Interviewer: The target is small ribosomal subunit protein bS6 from Dehalococcoides, with this sequence: MAASELLKSRVENLRDYELVVILTTDTPKEKVEAILEGISKTIAEKDGSFTEVNHWGKRKLAYLIGRYGEGYYVFIKMKAKPSSIRKINADLRISEQVIRHMAINMDEE

The starting design is a 65-residue minibinder: SNLSPGEKVREMKKLKKIRRGLLARLLMHESKVMQGNPKDKTFEAIQILMDELDKVYAAMAEVAQ

The two are predicted to dock like this:
Amino acid sequence: MAASELLKSRVENLRDYELVVILTTDTPKEKVEAILEGISKTIAEKDGSFTEVNHWGKRKLAYLIGRYGEGYYVFIKMKAKPSSIRKINADLRISEQVIRHMAINMDEE
Amino acid sequence: SNLSPGEKVREMKKLKKIRRGLLARLLMHESKVMQGNPKDKTFEAIQILMDELDKVYAAMAEVAQ
């Protein structure tokens, strides 16, 4: 069976995702926007898009993470393929500006 | 990973029920933020629920392997 036929049988569908990102409070506004743009481009490569972006802003953390007692919360709703979410998670995991992140598939159960 | 197939099914069902409860609580707090006038406790609760969801997702991954 040709590789193209295998890919047809495994077509990924866009799913509704919610992404919470908590950034360090010393992250410049320009870097916050660059991070969001990177996420947007990642999902756009596979037909995804943001449906909602909310900057919840600087908020107290329940406990210290490193030296940070506060974090900058960004809440994103999006349509994206699971493979895009895996890449986003990998990229955010190694970002020095990201204290915490979580992507949730809203279509599961 | 020492679980039998039947044990994996039962354990996964249990974990999905826990996840469902945690997600319902998370969405409730997020709704408070979206409707305006959230408290610091709302964001602290969101952080804690994310931690609990991480534990559940990790357990689900362990069962699934």

Designer: Every structure and outcome here is a model's prediction, and none comes from an experiment.

Interviewer: The first candidate carries Arg19Glu, in the binder's first helix. What happens?

Designer: Predicted binding is essentially unchanged. Arginine forms a salt bridge with the target's Glu108, and glutamate puts a like charge there instead. Tolerance of that reversal suggests the bridge contributes little. The starting design remains the baseline.

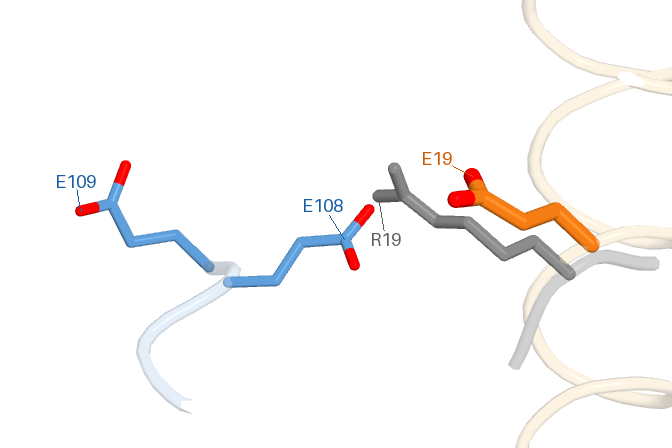
Arg19Glu is shown near target Glu108 and Glu109, with the old side chain gray, the new one orange and target residues blue. These views use one predicted model apiece and draw its polar contacts as dashes; the text follows the consensus of the predictions, so the two can differ.

Interviewer: What about Gln47Val with Met50Thr, in the second helix?

Designer: The pair is predicted to destabilize the complex severely. Valine loses glutamine's hydrogen bond to the backbone of target Ala62. Threonine hydrogen-bonds to target Arg100 but lacks methionine's reach to Val20 and His101. Either loss could matter, and this candidate cannot separate them.

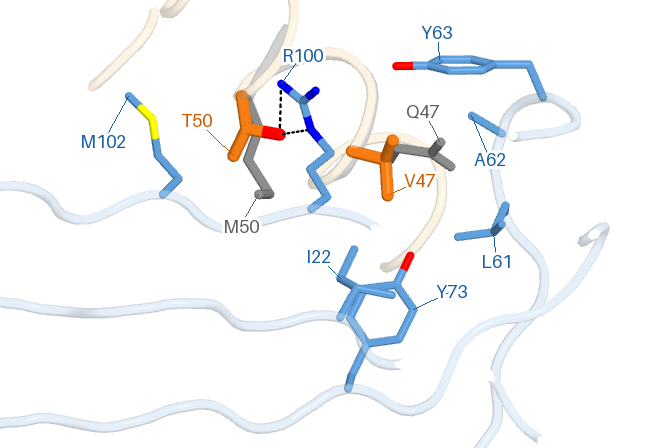
Gln47Val and Met50Thr appear among target residues including Ala62, Tyr63, Arg100 and Met102.

Interviewer: How does Arg19Asn fare?

Designer: Predicted binding is greatly reduced. The binder has no reliable placement on the target, so there are no new contacts to read. Losing the bridge to target Glu108 is a poor explanation, since glutamate loses it too. The cause stays unclear.

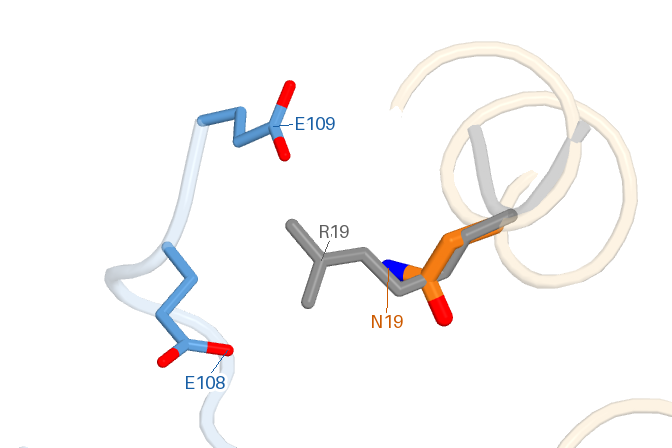
Arg19Asn is overlaid on the baseline pose beside target Glu108 and Glu109.

Interviewer: And Glu30His, further along the first helix?

Designer: That swap reduces predicted binding. The glutamate lies against the target's Trp56 and Phe75, close to the like charge of Glu18. Histidine hydrogen-bonds to Glu18 and touches target Val20 and Phe75, but leaves Trp56, while binder Met34 loses target Asn54. Those losses may outweigh the relief from repulsion.

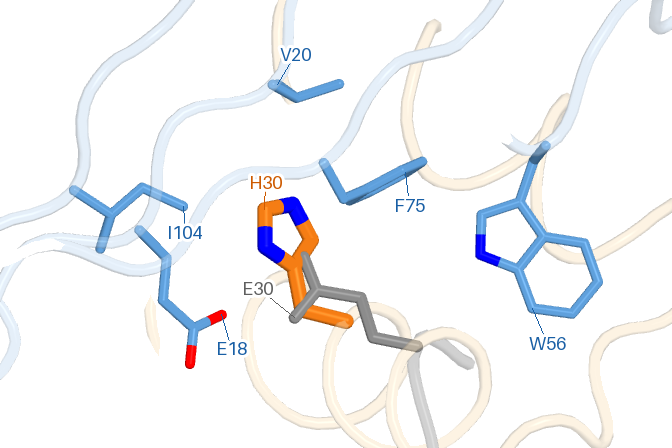
Glu30His is drawn with target Glu18, Val20, Trp56, Phe75 and Ile104.

Interviewer: What does Phe43Gln do in the second helix?

Designer: It is predicted to destabilize the complex greatly. Phenylalanine rests against the target's Trp56, Arg59 and Tyr73, and its backbone hydrogen-bonds to Tyr73. With glutamine, no dependable binding arrangement emerges. A flexible, polar amide is probably a poor substitute for a ring on this largely aromatic patch.

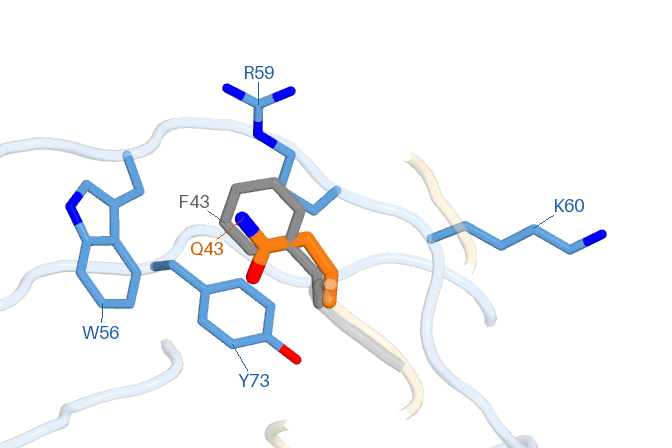
Phe43Gln is superimposed on the baseline pose with target Trp56, Arg59, Lys60 and Tyr73.

Interviewer: What about Gln47Ala alone?

Designer: Predicted binding is reduced. Glutamine lies along the target loop of Leu61, Ala62 and Tyr63 and hydrogen-bonds to its backbone. Alanine's methyl group cannot make that bond and only grazes target Ile22, Tyr73 and Arg100, so the hold on the loop probably suffers.

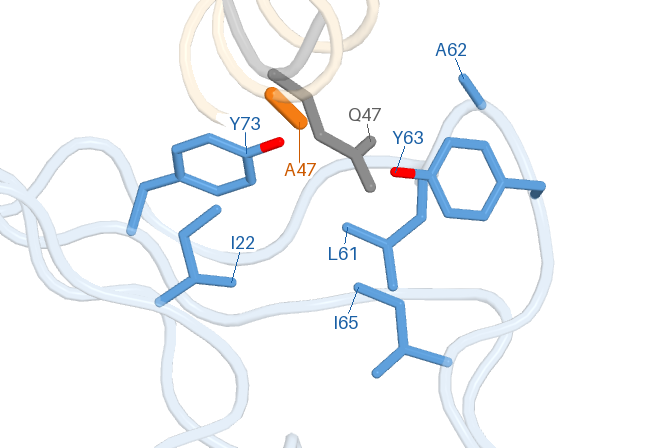
Gln47Ala is shown with target Ile22, Leu61, Ala62, Tyr63, Ile65 and Tyr73.

Interviewer: Suppose Glu30Ile and Phe43Ile come together.

Designer: Together they are predicted to destabilize the complex. Binder Ile30 meets target Glu18 and Phe75 without charge repulsion. Binder Ile43 keeps the ring's neighbors but loses the backbone hydrogen bond to target Tyr73, and binder Ile48 leaves the target loop. Neither swap can take the blame from this candidate alone.

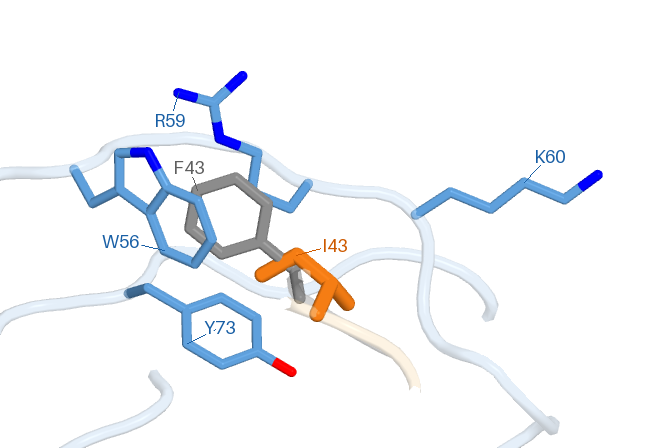
Phe43Ile appears beside target Trp56, Arg59, Lys60 and Tyr73.

Interviewer: How about Pro38Thr, in the binder's loop, with Leu53Met in the second helix?

Designer: Predicted binding is improved. Threonine settles against target Arg59, which proline only brushes. Methionine keeps leucine's contact with target Met102 and extends to Ile104, plausibly because its longer, flexible chain suits that nonpolar strand surface. The credit cannot be divided, and both swaps enter the baseline.

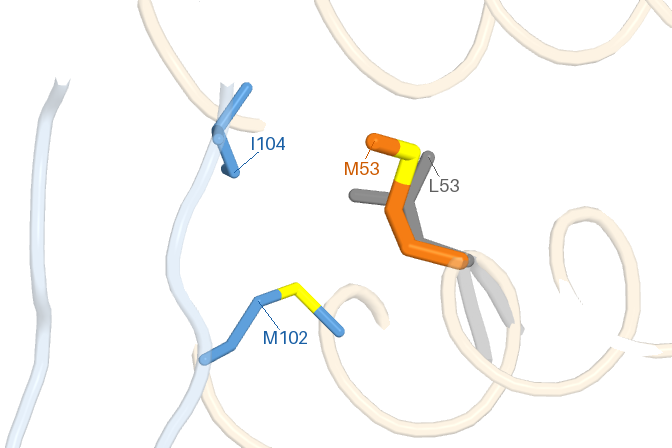
Leu53Met is drawn with target Met102 and Ile104.

Interviewer: From there, what do the reversion Thr38Pro and the second-helix swap Asp54Phe do?

Designer: They leave predicted binding about the same. Proline gives up target Arg59. Phenylalanine loses aspartate's salt bridge to target Arg100 and only skims Met102, while binder Asp51 gains packing against Arg100. The lost contacts seem dispensable or compensated, and neither swap is kept.

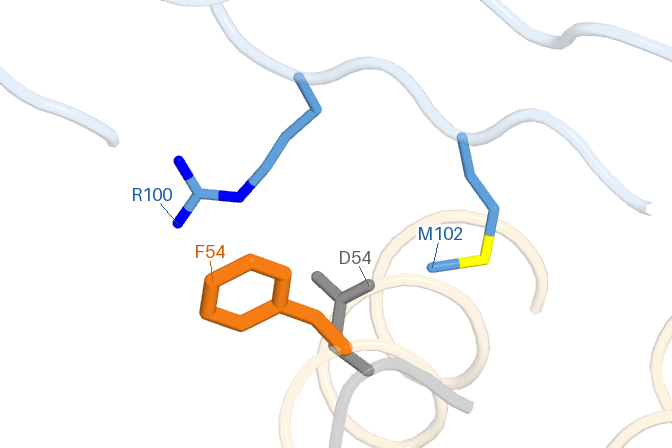
Asp54Phe is shown near target Arg100 and Met102.

Interviewer: What happens with Glu30Ile by itself?

Designer: It is predicted to stabilize the complex, and it joins the baseline. Isoleucine keeps the contacts with target Trp56 and Phe75 and removes the negative charge near Glu18. A nonpolar side chain probably suits those rings, and here it stays on Trp56, which histidine does not. Elsewhere, binder Leu26 reaches target Ile104, binder Gln47 adds a hydrogen bond to the backbone of target Tyr63, and binder Arg19 loses its salt bridge. This casts suspicion on Phe43Ile in the earlier pair, although the baseline differs.

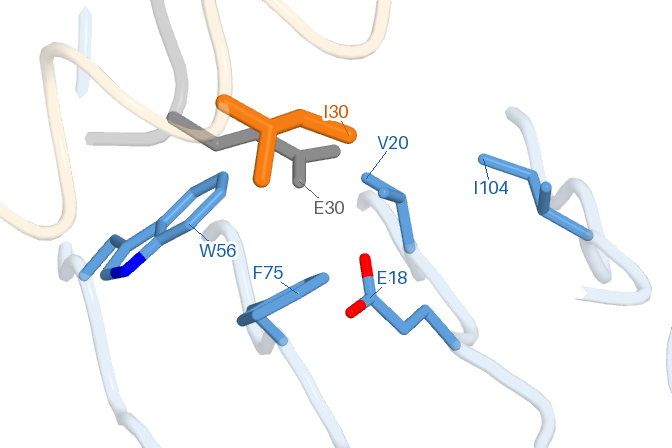
Glu30Ile appears with target Glu18, Val20, Trp56, Phe75 and Ile104.

Interviewer: And Met34Gln, one helical turn along?

Designer: Predicted binding holds about level, so the baseline keeps methionine. Methionine lies against the target's Asn54, Trp56 and Phe75. Glutamine retains both aromatic contacts and hydrogen-bonds to target Glu52, Asn54 and Trp56. Those bonds may only repay the cost of taking an amide out of water.

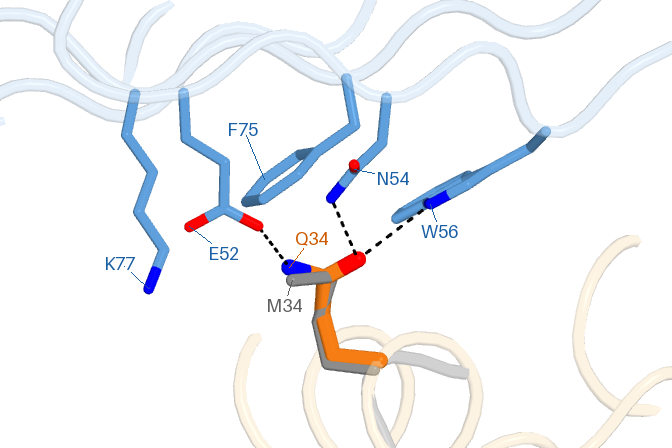
Met34Gln is drawn among target Glu52, Asn54, Trp56, Phe75 and Lys77.

Interviewer: What comes of pairing Phe43Val with Gln47Trp?

Designer: A large reduction in predicted binding. Valine loses target Arg59 and the backbone hydrogen bond to Tyr73. Tryptophan spreads to target Ile22 and Arg100 and bonds to Tyr73, but forfeits glutamine's bonds to the loop backbone. Binder Ile30 also slips off target Trp56. The broader coverage apparently cannot make up for what the pair disturbs.

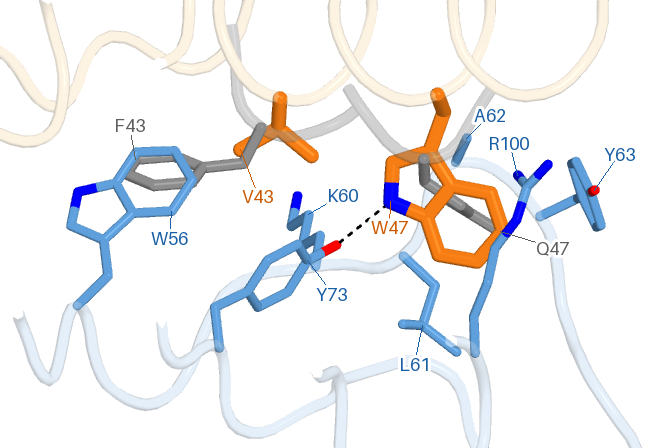
Gln47Trp and Phe43Val are shown with target residues including Trp56, Ala62, Tyr63, Tyr73 and Arg100.

Interviewer: How does a candidate with Val33Phe in the first helix and Met50Gln in the second do?

Designer: It is predicted to destabilize the complex sharply, and its position on the target becomes uncertain. In the baseline, valine touches target Trp56, while methionine spans target Val20, Ile22, Arg100, His101 and Met102. The larger ring might crowd Trp56, or the amide might suit methionine's mostly nonpolar site poorly, but both are guesses.

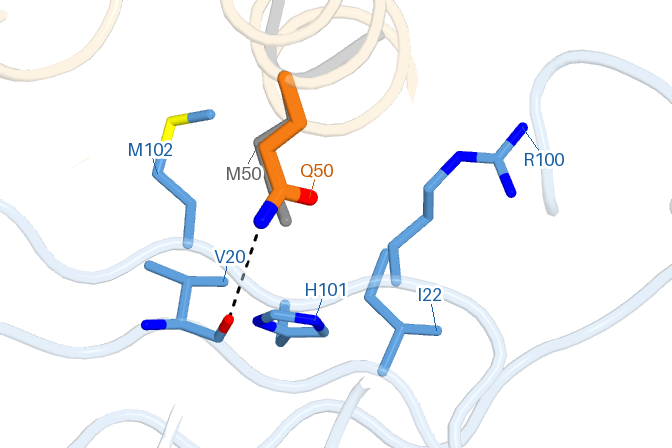
Met50Gln appears with target Val20, Ile22, Arg100, His101 and Met102.

Interviewer: What about Phe43Ile with Gln47Asp?

Designer: Predicted binding is heavily reduced. Isoleucine loses target Arg59 and the backbone bond to Tyr73. Aspartate still hydrogen-bonds to the backbone of target Ala62, but no longer lies against Leu61, Tyr63 or Ile65. The binder's first helix also loses some contacts, including Ile30 with target Trp56. Keeping the Ala62 bond is evidently not enough for this pair.

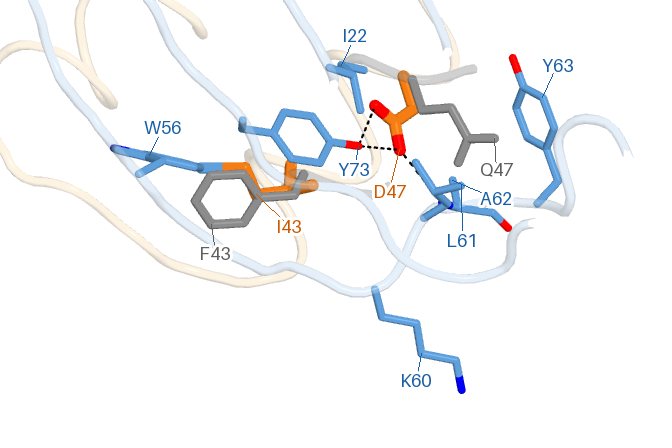
Gln47Asp and Phe43Ile are drawn with target residues including Trp56, Leu61, Ala62, Tyr63 and Tyr73.

Interviewer: And Gln47Ser on its own?

Designer: There is no appreciable change in predicted binding. Serine covers less of the target loop, yet keeps contact with Leu61 and the hydrogen bond to the Ala62 backbone. Binder Asp40 and Glu44 also pick up target Lys60. Set beside alanine on the earlier baseline, this suggests a small side chain can serve if it bonds to the loop. Glutamine stays.

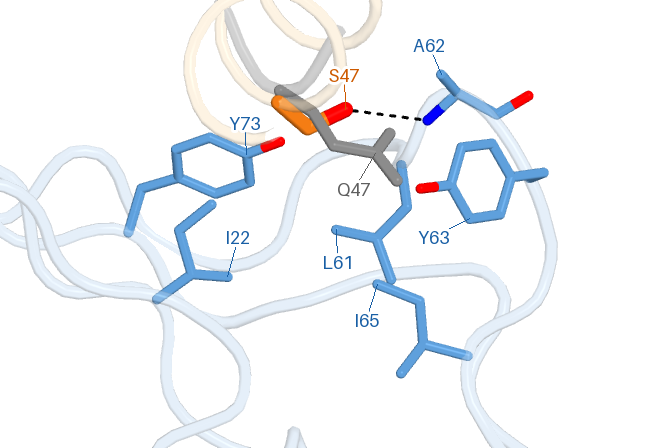
Gln47Ser is shown with target Ile22, Leu61, Ala62, Tyr63, Ile65 and Tyr73.

Interviewer: Back in the binder's loop, what does Thr38Tyr do?

Designer: Predicted binding is effectively unchanged, and threonine stays. In this baseline threonine makes only glancing contact with target Arg59, and tyrosine does likewise. The ring seems to find little extra surface to use.

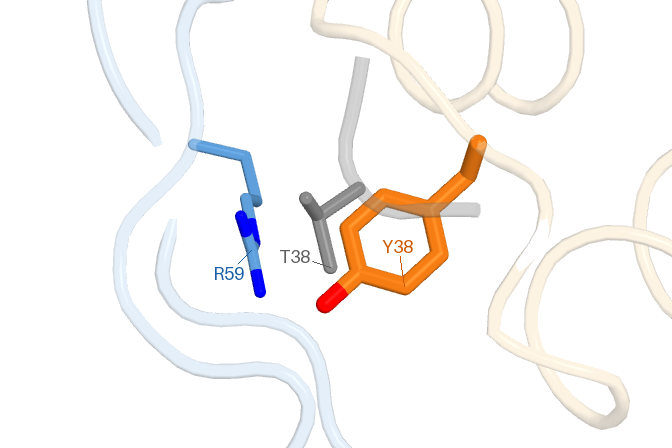
Thr38Tyr appears near target Arg59.

Interviewer: How does Phe43Trp fare?

Designer: The swap is predicted to destabilize the complex strongly. Tryptophan still meets target Trp56, Arg59 and Tyr73, but the backbone bond to Tyr73 disappears. Binder Ile46 loses target Trp56, and binder Met50 loses target Ile22. The bulkier ring may shift the second helix, and regained salt bridges from binder Arg19 and Asp54 do not rescue it.

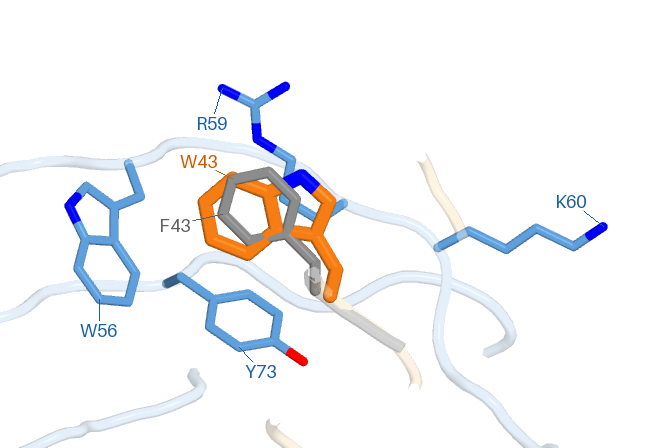
Phe43Trp is drawn with target Trp56, Arg59, Lys60 and Tyr73.

Interviewer: Which design comes out best overall?

Designer: The one carrying Glu30Ile, Pro38Thr and Leu53Met. Its predicted binding is greatly improved over the start, and its interface is modelled with confidence. Its sequence is: SNLSPGEKVREMKKLKKIRRGLLARLLMHISKVMQGNTKDKTFEAIQILMDEMDKVYAAMAEVAQ

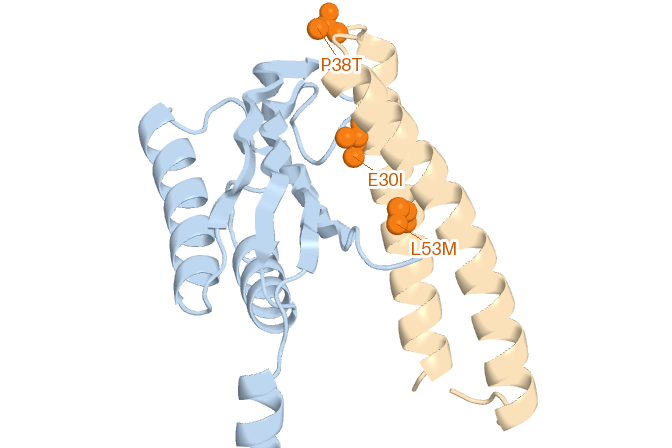
The whole complex shows the target in pale blue and the binder in pale orange, with the Glu30Ile, Pro38Thr and Leu53Met side chains as orange spheres.

Interviewer: So what does this target want from a binder?

Designer: The predictions favor nonpolar cover for its strands and hydrogen bonding to its loop backbone. Against target Trp56 and Tyr73, they favor phenylalanine at binder position 43, where every candidate with a replacement does worse. Against target Trp56 and Phe75, they favor isoleucine at binder position 30, while position 34 accepts methionine or glutamine. At binder position 47, glutamine or serine supplies the bond to target Ala62.

Methionines at binder positions 50 and 53 cover the surface around target Met102, though the evidence for both comes only from paired swaps. The salt bridges from binder positions 19 and 54 appear less important, and position 38 tolerates variety.

In the binder, the predictions argue against glutamine or tryptophan at 43, glutamate or histidine at 30, alanine at 47 and, for unclear reasons, asparagine at 19. Added bulk or extra hydrogen bonds are no guarantee of better predicted binding, especially when they disturb the fit of neighboring residues.